Researcher: The target is ferrous iron transport protein A from Pseudomonadota: MTMKRKPHTQHPPHRRSAPDTLRGVRPGALTRIAGFAADTAGDLRERLLAYGLIPGQTLRVLAQRPLTVVQIEHTELALEDILAACVEVEAAPDAAA

The starting nanobody, numbered sequentially along its chain, is: QVQLVESGGGSVQAGGSLRLSCAASGKTSSLYAVGWFRQAPGKEREGVAALFIGYGVAYYADSVKGRFTVSLDNAKNTVYLQMNSLKPEDTALYYCAAIDDNAIAISRPSSYLYWGQGTQVTVSA

Backbone model:
């Protein structure tokens, strides 16, 4: 049996002047979870919450492309880009400004 | 629904090389990632490397980066771990593991659903 490359999930690209979702955050940057896109399926929302992608949580994006990799405290979490696009973000709190 | 069988373990002197194989069978087309883990006596199981199949990218623990390489032979449904410049501290039981979910904590064993039986690697000084 041959392992196959998974097909890319079609999701319209969304370009913004500032990141509104986790997918758009520059590698190396800190950000904070604001919530989930309105059309996020309930079971997907539950899974993302279980991984620690909770509104108010600060995280650092380690990589984009081909996967969004983030660090939440001591855990590195790899997300397919369509999942990262469902996670809305806001400016991280400026603990030190 | 996926079976994993490791092979290629053995004994080698420090500085040597081994290549481990993880042969997958069953419903392998759904697999998202294959990870390699190891457990030395008296220690916790730790992540060594992971390959994200659809994306062709690999992640490595710092302790093995530059020495170990993970690769896929898609025709044989087999993932390899090439281990070079082996050290005595690499001595462990090595496992491959796999998952068919599109979110994963890369080095956490609980993120992986399918596990092989393990293959022993022993590196003498």
């Amino acid at each position: 049996m041959t392992m196959k490359r998974k097909p890319h999930t079609q999701h319209p690209p969304h370009r913004r002047s500032a990141p509104d979702t986790l997918r758009g955050v520059r590698p190396g940057a800190l950000t904070r979870i604001a919530g989930f896109a309105a059309d996020t399926a309930g079971d997907l929302r539950e899974r993302l919450l279980a991984y620690g992608l909770i509104p108010g949580q600060t995280l650092r994006v380690l990589a984009q492309r081909p996967l969004t990799v983030v660090q939440i405290e001591h855990t590195e979490l790899a997300l397919e880009d369509i999942l990262a696009a469902c996670v809305e973000v806001e400016a991280a709190p400026d603990a030190a400004a | 629904q996926v079976q994993l069988v490791e092979s290629g373990g053995g004994s080698v002197q420090a500085g040597g090389s081994l290549r481990l194989s993880c042969a997958a069978s069953g419903k392998t087309s759904s697999l998202y990632a294959v990870g390699w883990f190891r457990q030395a006596p008296g220690k916790e199981r730790e992540g060594v490397a992971a390959l994200f199949i659809g994306y062709g990218v690999a992640y490595y623990a710092d302790s093995v980066k530059g020495r170990f390489t993970v690769s896929l032979d898609n025709a044989k449904n087999t993932v390899y771990l090439q281990m070079n410049s082996l050290k005595p501290e690499d001595t462990a039981l090595y496992y491959c593991a796999a998952i068919d979910d599109n979110a994963i904590a890369i080095s956490r064993p609980s993120s992986y659903l399918y596990w092989g039986q393990g293959t022993q690697v022993t590196v003498s000084a």

Modeller: All structures and binding changes here are computed, not measured.

Researcher: What does Gly26→Asp + Ser30→Asn + Leu31→Ile + Tyr59→Ala do to the starting design?

Modeller: It is expected to reduce affinity. In CDR1, Gly26 originally grazes the target's Met1, Ser30 has no steady partner, and Leu31 rests on the target's Met3. In CDR2, Tyr59 lies against the target's Val69. The candidate has no reliable pose, so I cannot single out a cause. The start remains our template, the design we build on.

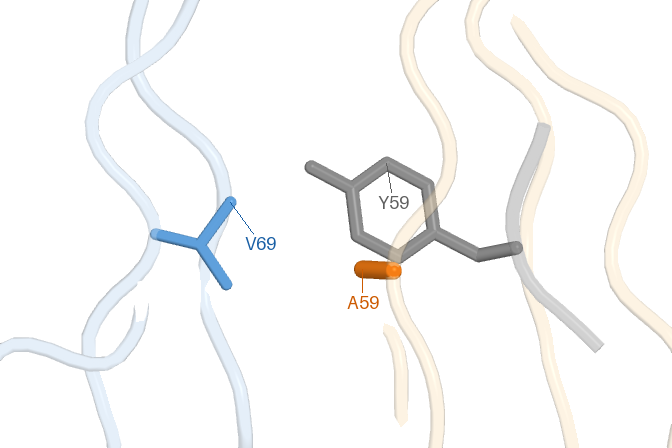
Tyr59→Ala beside target Val69, with the old side chain gray, the new one orange and target residues blue. Dashes in these pictures mark polar contacts in a single prediction; only those that persist from model to model count as bonds in the text.

Researcher: How about Tyr32→Phe in CDR1?

Modeller: That gives a large predicted gain and becomes the template. Tyrosine contacts the target's Leu67, while phenylalanine reaches Glu80 as well. The pose shifts, giving up some packing on the target's Thr2 and Met3. Removing the hydroxyl may let the ring settle without burying a polar group.

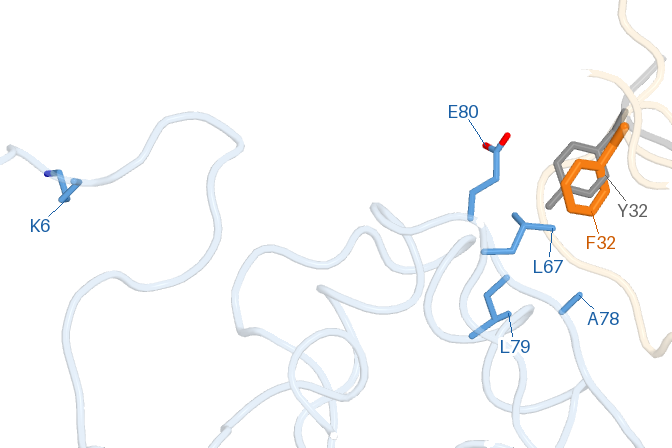
Tyr32→Phe with target Lys6, Leu67, Ala78, Leu79 and Glu80.

Researcher: And Tyr55→Asn in CDR2?

Modeller: The predicted effect is negative, so Tyr55 stays. It covers the target's Pro66, Leu67 and Glu80 and hydrogen-bonds to that glutamate. Asparagine keeps only the Pro66 contact, probably because it is too short to span this loop surface.

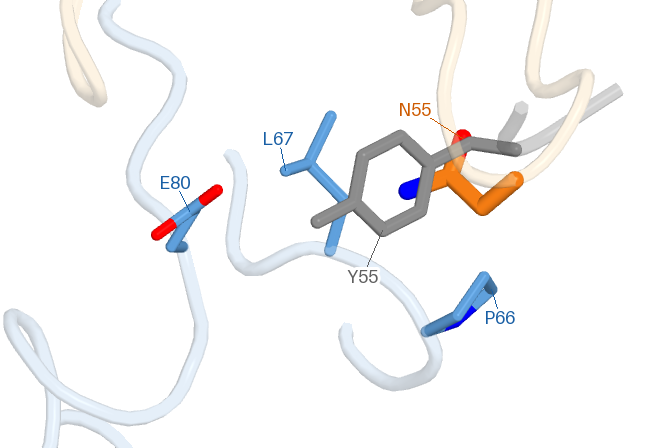
Tyr55→Asn with target Pro66, Leu67 and Glu80.

Researcher: What happens with Phe32→Tyr + Tyr59→Arg + Asn102→Pro + Ile106→Leu?

Modeller: It scores far below the template, and its placement is uncertain. In the template, Tyr59 now leans on the target's Glu76, while CDR3 residues Asn102 and Ile106 pair backbone to backbone with the target's Glu80 and Glu76. Proline could distort that pairing, and Tyr32 undoes a favorable replacement, but their shares cannot be separated.

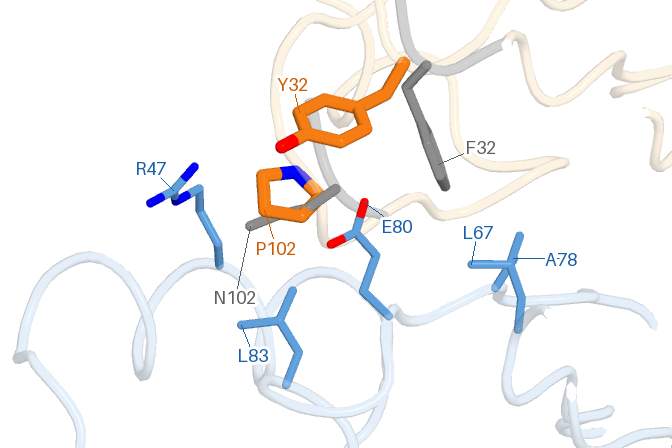
Asn102→Pro and Phe32→Tyr with target Arg47, Leu67, Ala78, Glu80 and Leu83.

Researcher: What about Phe32→Gln alone?

Modeller: A large loss is predicted. No dependable pose emerges, so I can only infer that a flexible, polar amide is a poor substitute for the ring against the target's Leu67 and Glu80.

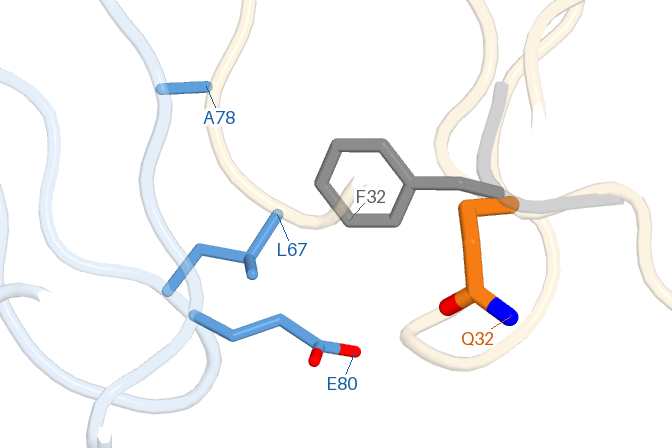
Phe32→Gln laid onto the template's pose, with target Leu67, Ala78 and Glu80.

Researcher: How does Phe32→Arg + Tyr55→Leu + Asn102→Met + Ile104→Glu fare?

Modeller: It is predicted to destabilize the complex severely, and the new contacts are unresolved. Both rings that meet the target's Leu67 disappear, as does the amide of Asn102, which hydrogen-bonds to the target's Arg47. A charge also arrives where Ile104 pairs with the backbone of the target's Ala78. Any of these could contribute.

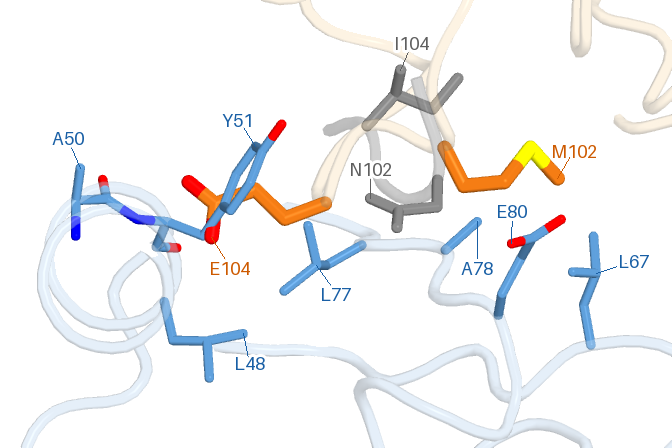
Asn102→Met and Ile104→Glu laid onto the template's pose, with target Leu48, Ala50, Tyr51, Leu67, Leu77, Ala78 and Glu80.

Researcher: And Tyr55→Ile + Val57→Asn + Ile104→Phe + Ser111→Asp?

Modeller: This scores far below the template. Ile55 and Asn57 leave the target's Pro66 for Arg65, and position 55 also loses the target's Leu67 and Glu80. In CDR3, Phe104 adds packing on the target's Leu67 and Ala78, and Asp111 gains a hydrogen bond to its Tyr51. Meanwhile, the binder's Phe52 and Ala103 lose the target's Ala78 and Leu79, respectively. The new contacts apparently fail to compensate.

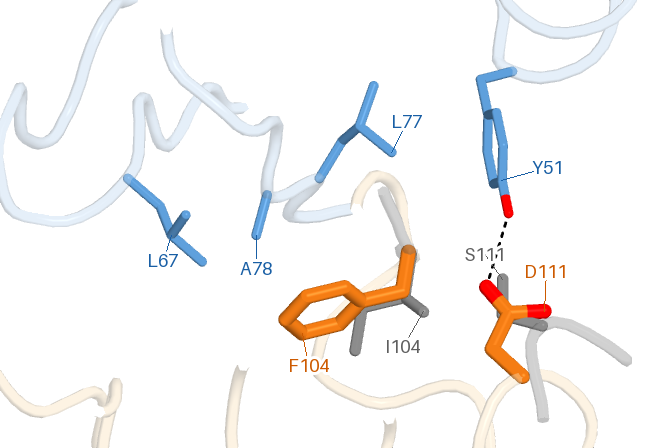
Ile104→Phe and Ser111→Asp with target Tyr51, Leu67, Leu77 and Ala78.

Researcher: What does Phe32→Leu do?

Modeller: It is expected to reduce affinity sharply. Leucine is hydrophobic too, yet yields no trustworthy pose. That suggests the surface at the target's Leu67 and Glu80 needs the size or flatness of a ring.

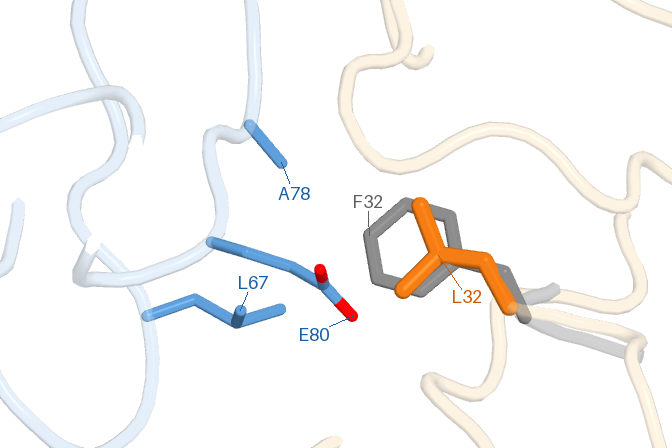
Phe32→Leu with target Leu67, Ala78 and Glu80.

Researcher: And Phe32→Ile?

Modeller: Again the predicted loss is large, with no clear binding geometry. Isoleucine branches near the backbone and presumably cannot reproduce the ring's broad contact with the target's Leu67. Phe32 stays.

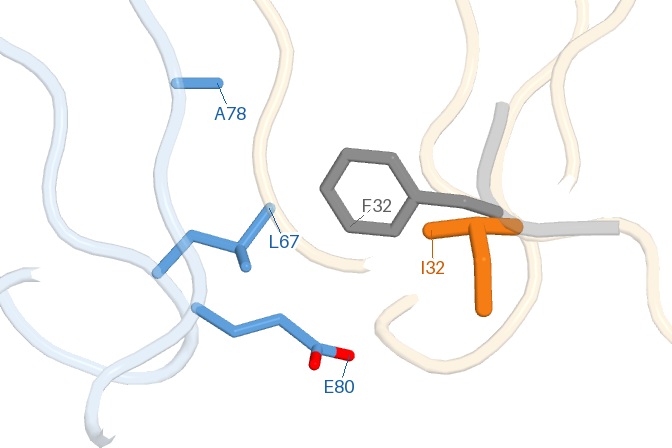
Phe32→Ile laid onto the template's pose, with target Leu67, Ala78 and Glu80.

Researcher: What about Ile106→Thr in CDR3?

Modeller: The predicted effect is strongly negative. Threonine preserves the backbone hydrogen bond to the target's Glu76 but loses isoleucine's packing on Glu76 and Ala78. Backbone pairing alone seems insufficient here, and the smaller, more polar side chain probably leaves that strand poorly covered.

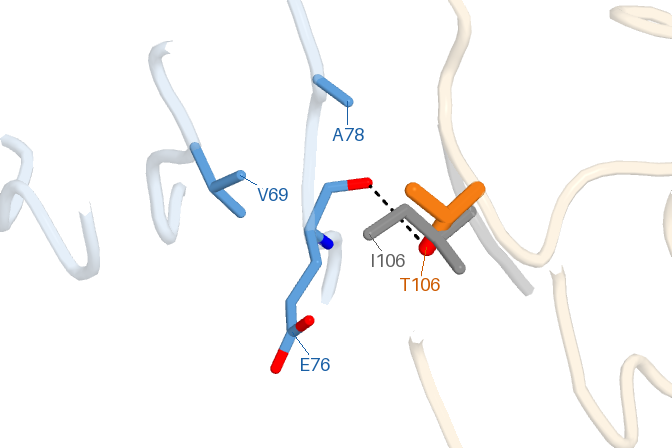
Ile106→Thr with target Val69, Glu76 and Ala78.

Researcher: How does its neighbor respond to Ala105→Phe?

Modeller: That is expected to enhance affinity, and it joins Phe32 in the template. Alanine only brushes the target's Tyr51, Thr75, Glu76 and Leu77, whereas phenylalanine sits against Tyr51, Thr75 and Leu77. The ring likely fills spare room between helix and strand, outweighing a lost hydrogen bond from the binder's Ala103 backbone to the target's Tyr51.

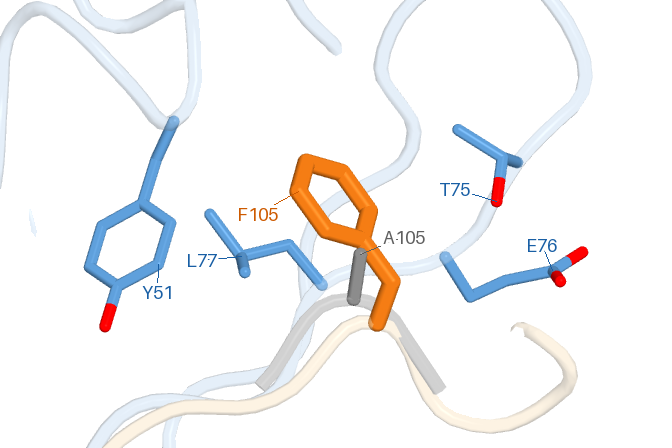
Ala105→Phe with target Tyr51, Thr75, Glu76 and Leu77.

Researcher: What about Phe52→Met + Tyr55→Lys + Ile104→Lys + Phe105→Gln?

Modeller: It is predicted to destabilize the complex greatly, and no pose is convincing. The template's Phe52, in CDR2, rests on the target's Leu67 and Ala78. Removing that ring along with Tyr55 and Phe105, while adding lysines, plausibly spoils the nonpolar fit, though no single replacement can be blamed.

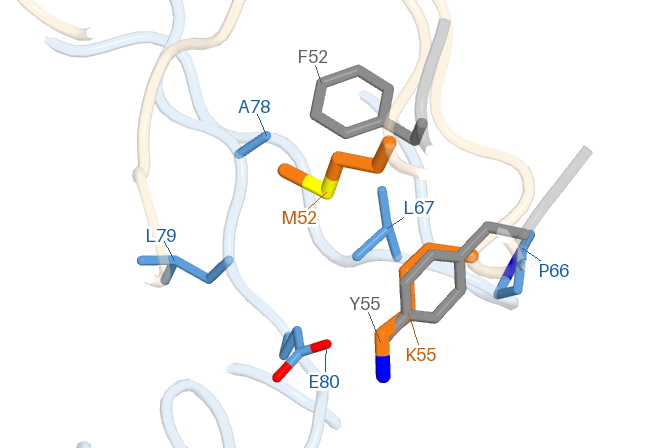
Tyr55→Lys and Phe52→Met laid onto the template's pose, with target Pro66, Leu67, Ala78, Leu79 and Glu80.

Researcher: And Asn102→Arg?

Modeller: It scores about level with the template, which stands. Arginine keeps asparagine's backbone bond to the target's Glu80 and its packing on Glu80 and Leu83. It adds a salt bridge to Glu80 and a hydrogen bond to the target's His8, but approaches the target's positively charged Arg5. Attraction and repulsion may cancel.

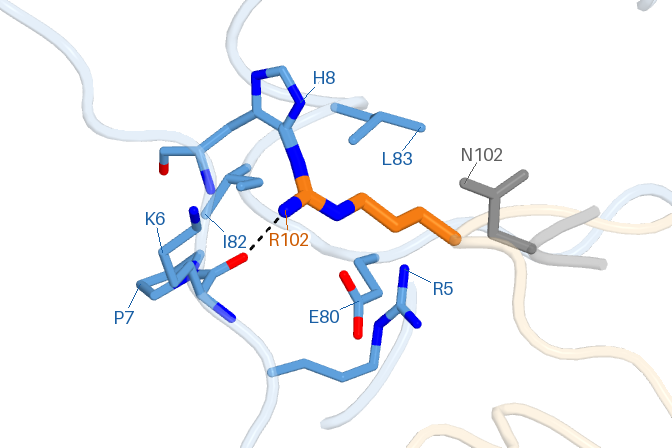
Asn102→Arg with target Arg5, Lys6, Pro7, His8, Glu80, Ile82 and Leu83.

Researcher: What does Phe32→Arg do on its own?

Modeller: It brings a large predicted loss. Arginine forms a salt bridge with the target's Glu80 but gives up the ring's packing on Leu67 and Glu80. The pose moves, and the binder's Ala103 loses the target's Leu79. Charge pairing seems unable to replace the aromatic fit.

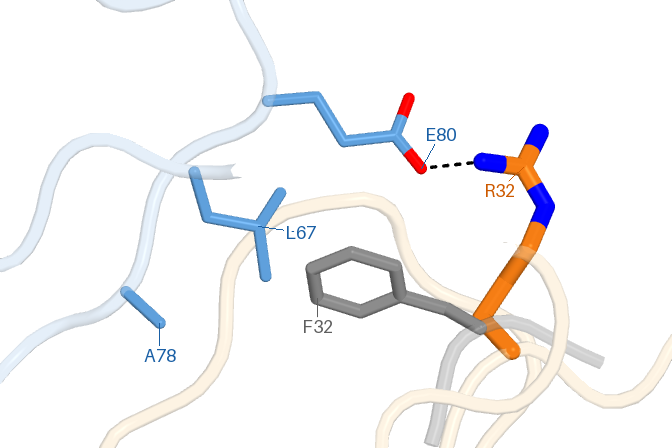
Phe32→Arg with target Leu67, Ala78 and Glu80.

Researcher: How about Asn102→Ser?

Modeller: Predicted affinity is essentially unchanged, so the template keeps asparagine. Serine retains the backbone bond to the target's Glu80 and the packing on Glu80 and Leu83, and hydrogen-bonds to the target's Arg47. Framework residues Asn74 and Asn77 also touch the target's Thr2 and Met3. With such different side chains performing alike, position 102 probably contributes mainly through its backbone.

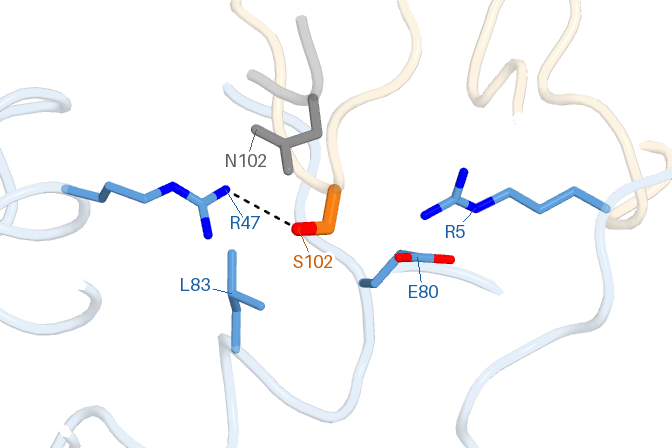
Asn102→Ser with target Arg5, Arg47, Glu80 and Leu83.

Researcher: And Val57→Glu + Asn102→Arg + Ala103→Ile + Ile104→Val?

Modeller: The predicted effect is positive, and this becomes the template. Alanine at 103 meets the target's Tyr51 and Leu79; isoleucine also reaches Leu77 and Leu83, and its backbone bond to Tyr51 returns. Glu57 keeps the contact with the target's Pro66, Val104 keeps the backbone bond to its Ala78, and Arg102 forms a salt bridge with its Glu80. The binder's Phe32 also gains the target's Leu79. Fuller hydrophobic packing by Ile103 is a plausible explanation, since Arg102 alone is neutral, but no candidate isolates it.

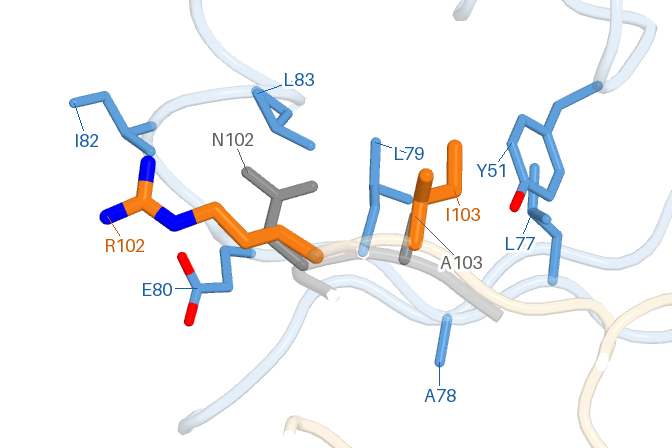
Ala103→Ile and Asn102→Arg with target Tyr51, Leu77, Ala78, Leu79, Glu80, Ile82 and Leu83.

Researcher: Which design is best overall?

Modeller: This latest one, carrying Tyr32→Phe + Val57→Glu + Asn102→Arg + Ala103→Ile + Ile104→Val + Ala105→Phe. It scores far above the start, and its interface is predicted with confidence.

Its sequence is: QVQLVESGGGSVQAGGSLRLSCAASGKTSSLFAVGWFRQAPGKEREGVAALFIGYGEAYYADSVKGRFTVSLDNAKNTVYLQMNSLKPEDTALYYCAAIDDRIVFISRPSSYLYWGQGTQVTVSA

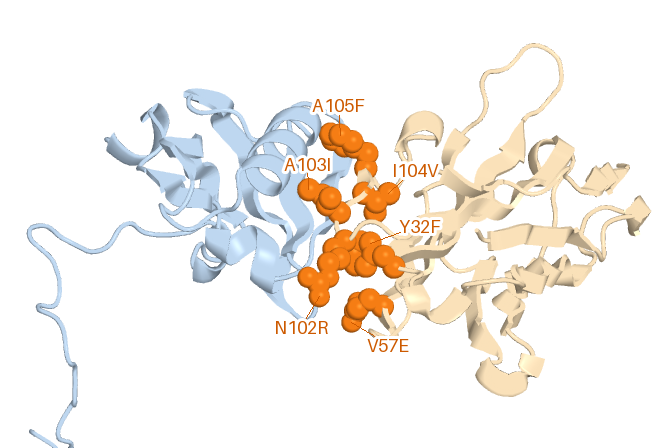
The final complex, with the target pale blue, the binder pale orange and side chains that differ from the start as orange spheres.

Researcher: What does this target want from a binder?

Modeller: The predictions favor a CDR3 whose backbone at 102, 104 and 106 pairs with the target's Glu80, Ala78 and Glu76, supported by hydrophobic side chains. Phe105 suits the space by the target's Tyr51, Thr75 and Leu77, and Ile106 covers its Glu76 and Ala78. Ile103 fits among the target's Tyr51 and nearby leucines, though its own benefit is unproven. Position 102 accepts asparagine, serine or arginine.

Around the target's Leu67, they favor aromatic rings: phenylalanine at 32, tyrosine at 55 with its hydrogen bond to the target's Glu80, and probably the original Phe52. They disfavor a ring hydroxyl or an aliphatic, polar or charged substitute at 32, smaller polar residues at 55 and 106, and trading close packing for a salt bridge.